# Design review: a minibinder for a Morganella morganii DUF4123 protein

The target is a DUF4123 domain-containing protein from Morganella morganii, possibly a single domain of it. Its site is a set of largely hydrophobic strands bordered by helices and loops.

Target sequence: MATWRTWIKQAGGGNIYFLLNKLAQPDPVVQFYAADWVEESYPLYAGTSLSHLREQGPWLVKVKWQNLNNMAEALDTHLFPGSGWAYHSTETYEDQIIHWQRQHFVIFQGGRTDFPLI

Starting binder, 73 residues: MSEKERIEQEIRRTVYAINESAIQNFILYLEEDLGIEAMPLAGEEIKATRKELIERLKKLYKRLRELEERLAQ

Predicted complex (target, then binder):
């Protein structure tokens, strides 16, 4: 059984990123900000054909280096019910956005935009 | 719960699933192409394709628009 404390130690000084679904209840992006864990955040539908949903879409969060231990403790004790995924990388926050945009563009490049307007 | 509220709730669930599918596809890319191991916080595995989910969402918006037109009479 992996713990967040153990997983963060395995990152070895790399950056910690989360992909969070803002439609989870409670909103995990709001909770990360309230806990002061956010160094940078980006609404991943921004600049895409889904930009009108950016406030309801997935968000990238880079975690503050200084708060990693507090975050690990909170996650290990279930003080934060969330939805999302974590990973670590030595690449920059901006590189993550570029990686996402390349993958997201492929998904929506195959035809006309079919997403209905609200 | 009104019919409008039921449709709106289904729209929210469908957008949630679209978001999860987009995240899961990106995680797969990170794992397969960049060799990055990701750790789940929580969430459901989404079996429907993104195309299927978008088509479902379009139908829900059509139903909501038609209901609103009937109620405006």
């Amino acid at each position: 059984m992996a713990t967040w404390r153990t997983w963060i130690k395995q990152a070895g000084g790399g950056n910690i990123y989360f992909l969070l679904n803002k439609l989870a209840q409670p909103d995990p992006v709001v909770q990360f900000y309230a806990a002061d864990w956010v160094e940078e955040s980006y609404p991943l539908y921004a600049g895409t054909s889904l930009s009108h949903l950016r406030e309801q879409g997935p968000w990238l969060v880079k975690v503050k280096w200084q708060n990693l231990n507090n975050m690990a403790e909170a996650l290990d004790t279930h003080l934060f019910p969330g939805s999302g995924w974590a990973y670590h990388s030595t690449e920059t926050y901006e590189d993550q956005i570029i990686h996402w945009q390349r993958q997201h563009f492929v998904i929506f490049q195959g035809g006309r935009t079919d997403f209905p307007l609200i | 719960m009104s019919e409008k509220e039921r449709i709106e709730q289904e729209i929210r669930r469908t957008v949630y699933a679209i978001n999860e599918s987009a995240i899961q596809n990106f995680i797969l890319y990170l794992e397969e192409d960049l060799g990055i191991e990701a750790m789940p916080l929580a969430g459901e595995e989404i079996k429907a394709t993104r195309k299927e989910l978008i088509e479902r969402l379009k139908k829900l918006y059509k139903r909501l628009r038609e209901l609103e037109e009937r109620l405006a009479q």

Nothing here comes from an assay: structures and binding outcomes alike are computed.

The binder's first helix lays I23, F26 and I27 across a patch formed by target L19, P58, W85 and W100, while binder N19 and E20 hydrogen-bond to target N21. A short binder strand and the loop after it pair with the backbone of target G84 and A86. Each step edits the running best, initially this starting binder.

## The first helix and the paired strand

Step 1. With I23V and F26Q, predicted binding holds steady. The smaller valine keeps target L19, P58 and W85 but loses N21. Glutamine stays against target L19 and W100, trading H99 and Q103 for H104. The central hydrophobic patch remains covered, which may explain the tolerance.

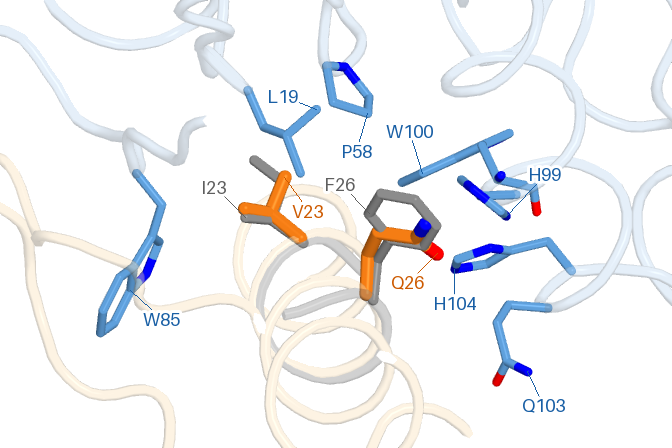
F26Q and I23V, with old side chains in gray, new ones in orange, and target residues including L19, W85 and W100 in blue. Only one of the repeated predictions is pictured each time, with dashes for its possible hydrogen bonds; the text counts only contacts that most of the models share.

Step 2. Here's my read on M39S: probably no real difference in modelled affinity. Serine gives up methionine's contact with target W4 but adds a hydrogen bond to target W7. Backbone pairing with target A86 survives and may matter more than the side chain.

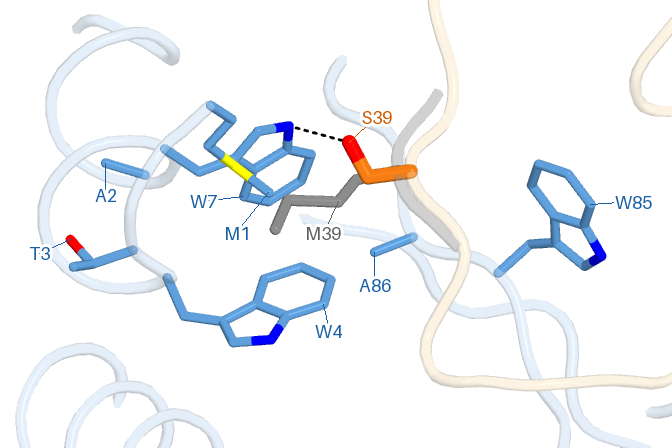
M39S beside target W4, W7 and A86.

Step 3. The A42D edit seems to do nothing for predicted binding. Alanine's backbone bond to target G84 disappears, and aspartate only grazes target G82, S83 and G84. This end of the pairing appears dispensable.

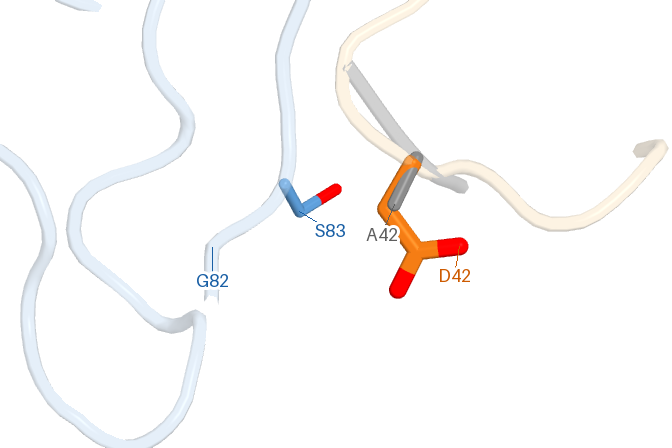
A42D near target G82 and S83.

Step 4. On this prediction, R12Y with L34F would make binding no different. Tyrosine reproduces arginine's packing on target L23 and its bond to that residue's backbone, while phenylalanine rests on target H99 as leucine does. Neither ring finds a new partner.

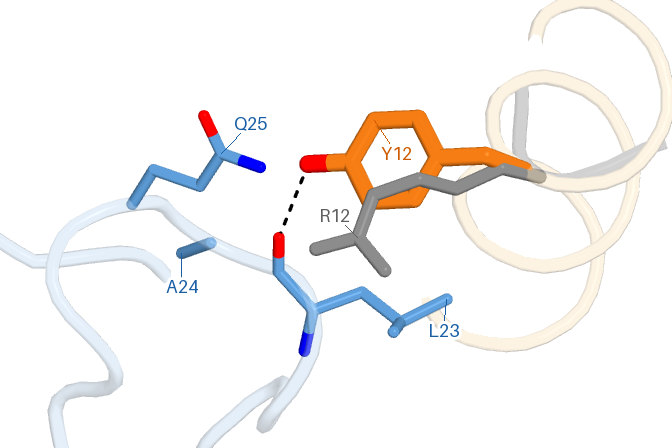
R12Y with target L23, A24 and Q25.

Step 5. With A22S, computed binding stays level. Alanine hardly reaches target Y45, whereas serine sits against it and forms a hydrogen bond. That bond may only repay the cost of taking a hydroxyl out of water.

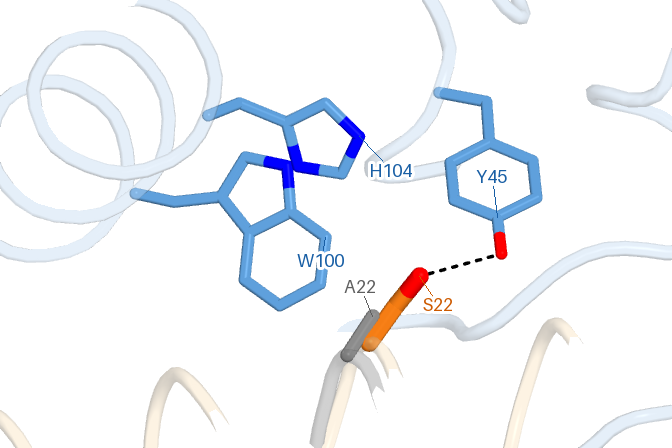
A22S among target Y45, W100 and H104.

Step 6. My read on E20N with A38T is that predicted affinity probably stays put. Asparagine preserves glutamate's hydrogen bonds to target N21 and S83, and threonine extends alanine's contact with target W85 to Y87. Binder Y29 and L34 leave target H99, so gains and losses may cancel.

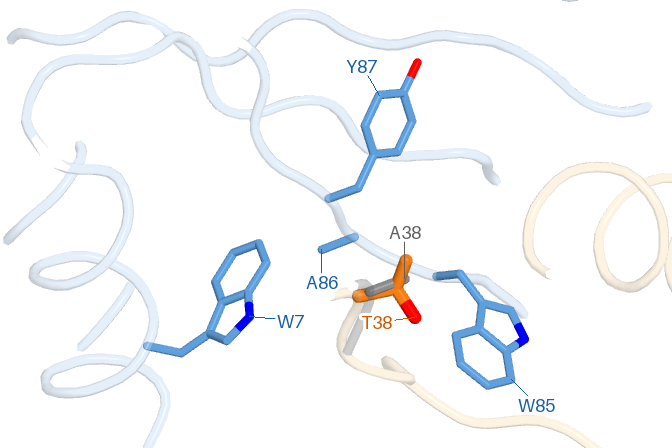
A38T beside target W85, A86 and Y87.

Step 7. The L41M edit seems to leave modelled binding unchanged. Leucine reaches from the binder's loop into a pocket lined by target W4, F18, L75 and F80. Methionine, also hydrophobic but more flexible, keeps target W4, F18 and the G84 backbone bond, exchanging L75, F80 and S83 for F32.

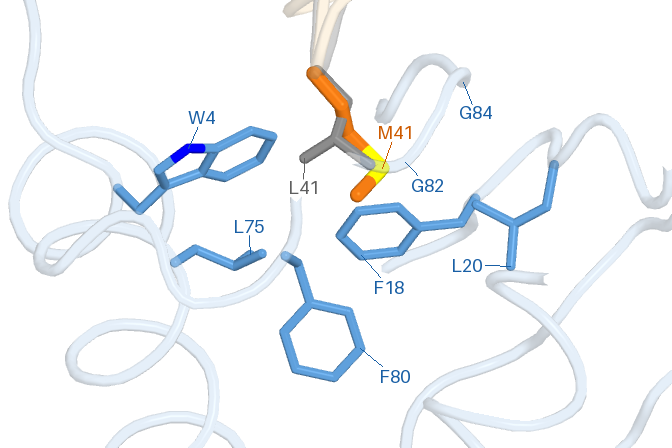
L41M among target W4, F18, L75 and F80.

Step 8. On this prediction, L34V and A42S would leave binding where it is. Valine, shorter than leucine, loses target H99. Serine keeps the backbone pairing with target G84 and adds a bond to the backbone of G82, without a net benefit for the pair.

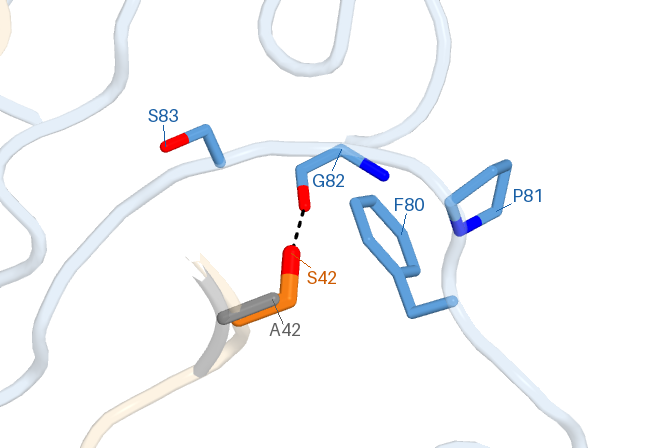
A42S near target F80, G82 and S83.

## The second helix and the flanks of the site

Step 9. With E55D, expected binding is unchanged. Neither acid makes lasting contact with the target from this second-helix position, so shortening the side chain probably has little to disturb.

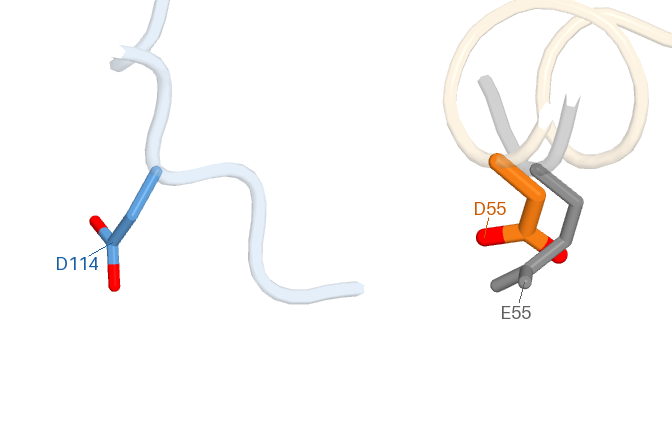
E55D shown with target D114.

Step 10. I read R12Q with Y29L as probably making no real difference to computed affinity. Glutamine still lies on target L23 but loses the bond to its backbone. Leucine keeps target Q103 while giving up tyrosine's packing and hydrogen bond with target H99. New contacts elsewhere, including binder I27 on target Y87, may compensate.

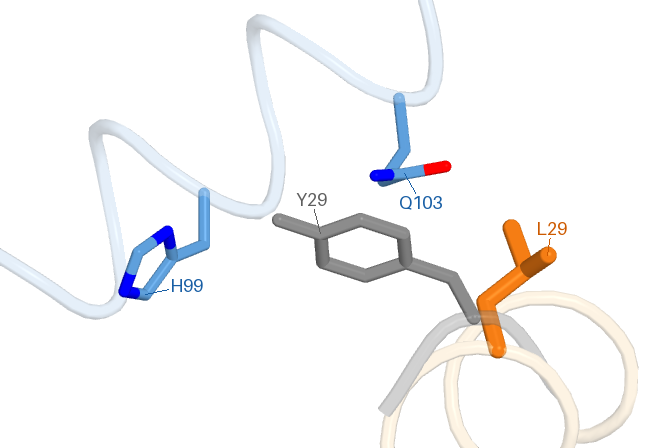
Y29L beside target H99 and Q103.

Step 11. The K58N edit seems to have no effect on predicted binding. Neither lysine nor asparagine engages the target consistently here, suggesting that the positive charge contributes little.

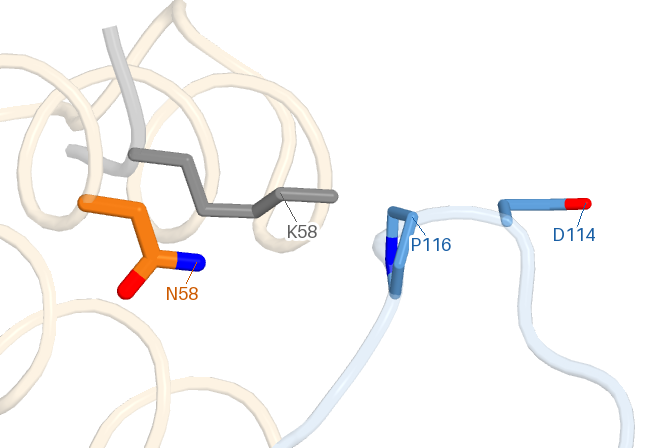
K58N shown with target D114 and P116.

Step 12. On this prediction, L41Q would bind about as well as the running best. Polar glutamine abandons leucine's packing in the hydrophobic pocket, leaving only a hydrogen bond to the backbone of target G84. The contacts do not explain why so much lost packing costs so little.

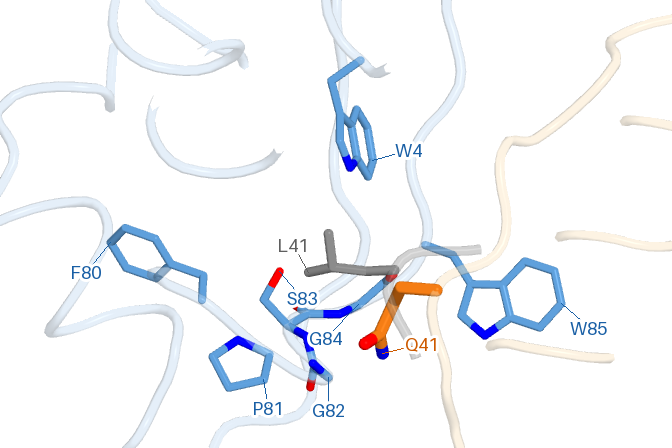
L41Q with target W4, F80 and G84.

Step 13. With I54V and E55I, modelled binding holds level. Binder position 54 goes from brushing target D114 and F115 to brushing L117, and position 55 still has no stable partner. The added hydrophobic side chain apparently finds no target surface to cover.

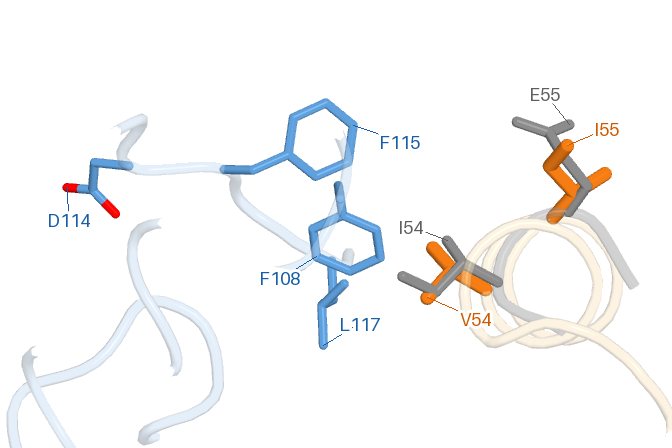
I54V and E55I with target D114, F115 and L117.

## Around the target's tryptophans and N21

Step 14. Here's my read on P40S: probably no shift in predicted affinity. Serine lies against target W85 just as proline does, so the rigid ring seems unnecessary in this strand. No edit has been carried forward, and the starting binder remains the running best.

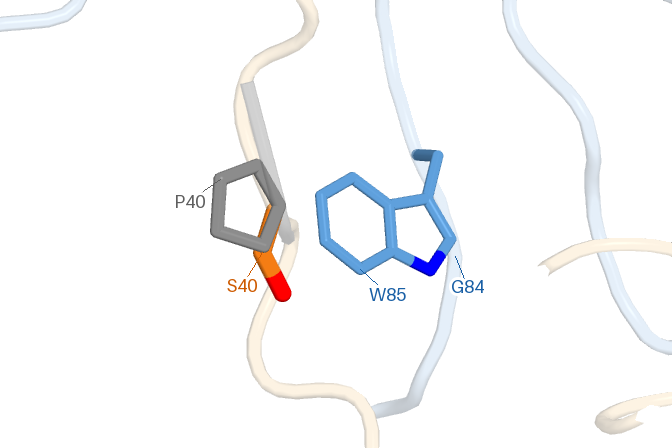
P40S beside target G84 and W85.

Step 15. The combination of F26Y and E37S seems to help predicted binding. Tyrosine retains phenylalanine's packing on target L19, H99, W100 and Q103 and adds a hydrogen bond to the W100 backbone. Where glutamate only skims target W7 and Y87, serine bonds to W7 and rests on H88.

Binder M39 also gains target T3 and binder L41 gains target F32, while binder Y29 and L34 release target H99. Adding hydroxyl bonds while preserving the aromatic packing is a plausible cause, but neither edit is tested alone. Both are carried into the new running best.

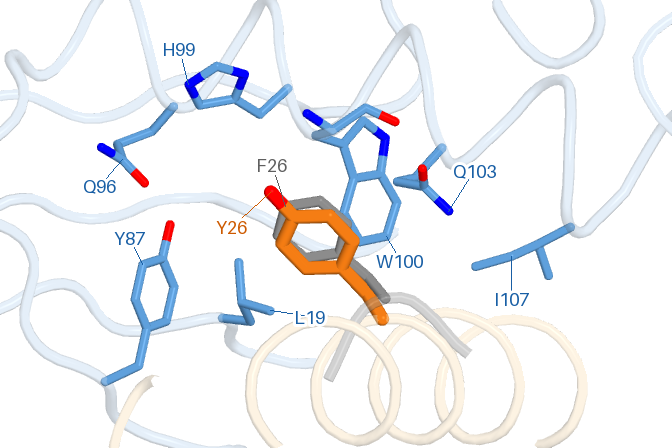
F26Y among target L19, H99, W100 and Q103.

Step 16. On this prediction, E20N with L41M would make binding weaker. Asparagine still bonds to target N21 and S83, methionine swaps target F80 for G82, and binder A42 loses its backbone bonds to target S83 and G84. Both edits are tolerated in steps 6 and 7, so the cost may depend on their combination or on the new background. Neither is kept.

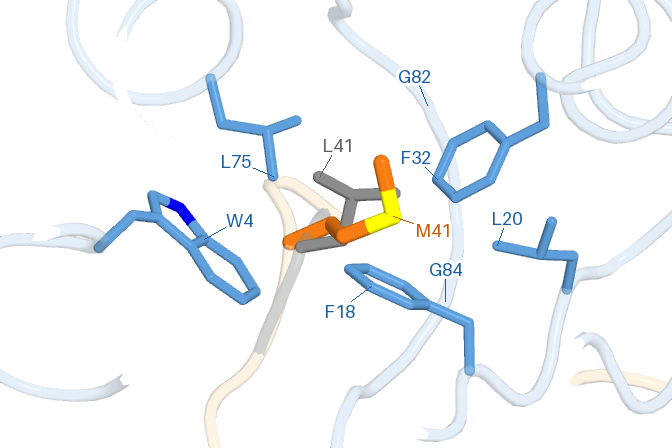
L41M with target W4, F18, F32 and G82.

Step 17. With V15I and L41M, predicted binding matches the running best, which stays as it is. Isoleucine adds target L53 to valine's contact with L23. Methionine again loses target F80, and binder A42 sheds the same bonds as in step 16. This points toward E20N as the liability there, although V15I could be masking a cost of L41M.

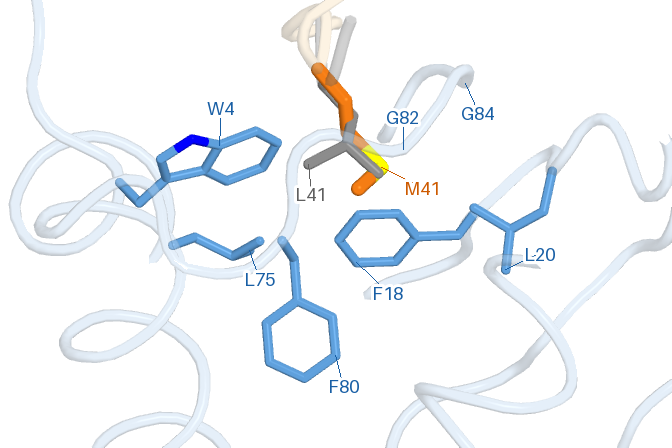
L41M with target W4, F18, F80 and G84.

Step 18. My read on E20D with A42S is a probable loss in computed affinity. Aspartate keeps the bonds to target N21 and S83. Serine bonds to the backbone of target G82 in place of alanine's links to S83 and G84, and binder L41 loses target F32. As in step 16, a shorter side chain at binder position 20 may strain the polar contacts, but the edit is not isolated. The pair is dropped.

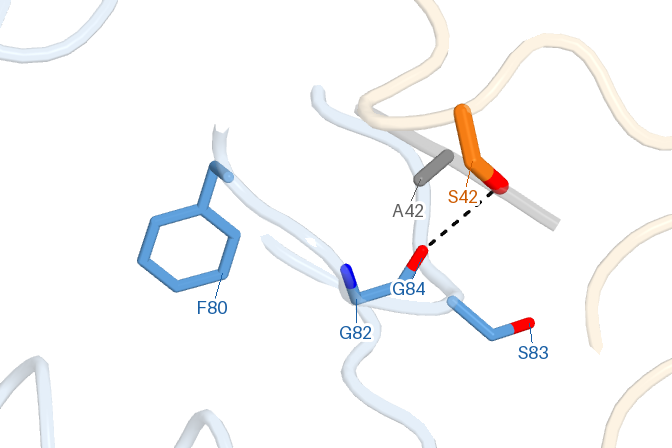
A42S beside target G82, S83 and G84.

Step 19. The N25Y edit seems to strengthen modelled binding. Asparagine scarcely meets target I107, whereas tyrosine settles against it, its broad ring plausibly suiting that hydrophobic side chain. Binder L41, I46 and L57 also gain target L75, W85 and F108, respectively. Binder Y26 loses its bond to target W100, and binder A42 its bonds to target S83 and G84, so wider packing appears to outweigh them. The edit is kept.

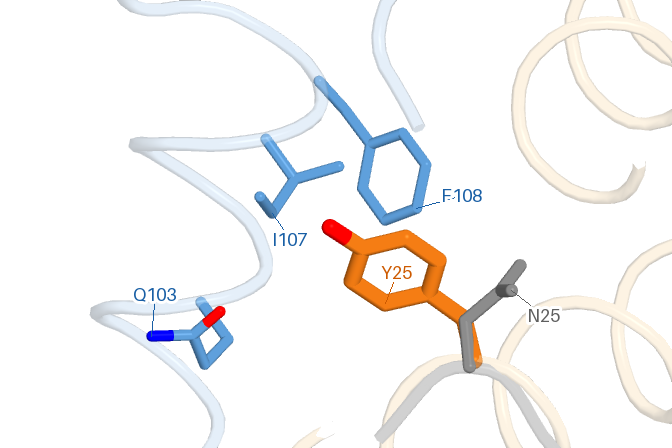
N25Y with target Q103, I107 and F108.

## The whole interface

The best design overall carries N25Y, F26Y and E37S. It is predicted to bind far better than the starting binder, and its interface is modelled with confidence.

Final sequence: MSEKERIEQEIRRTVYAINESAIQYYILYLEEDLGISAMPLAGEEIKATRKELIERLKKLYKRLRELEERLAQ

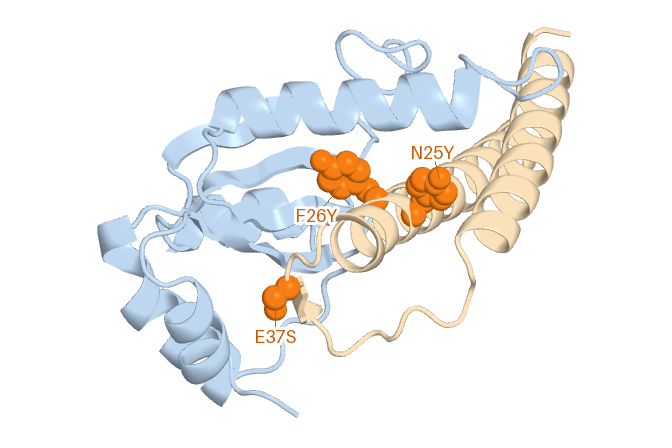
The final complex, with the target in pale blue, the binder in pale orange, and the N25Y, F26Y and E37S side chains as orange spheres.

The predictions favor a first helix with a hydrophobic face: binder I23 and I27 on target L19 and W85, and binder Y26 against target L19, H99, W100 and Q103. Tyrosine at binder position 25, covering target I107, is the only edit to improve predicted binding alone. Binder Y26 is favored together with a small hydroxyl side chain, S37, which bonds to target W7.

Beside this core, binder Y16, N19 and E20 form a polar network around target N21, though Y16 and N19 are never varied. Binder M39 and L41 pair through their backbones with target A86 and G84, and both positions tolerate other side chains. In the final model the second helix also reaches target L50, I107, F108, P116 and L117, contacts whose value is untested.

The main thing to avoid is shortening binder E20 while also editing loop position 41 or 42, since both such combinations weaken predicted binding. Edits at positions with no lasting target contact bring no predicted gain, and an extra hydrogen bond is often not enough. The predictions favor keeping the polar network and strand pairing while extending aromatic packing along the target helix from W100 to I107.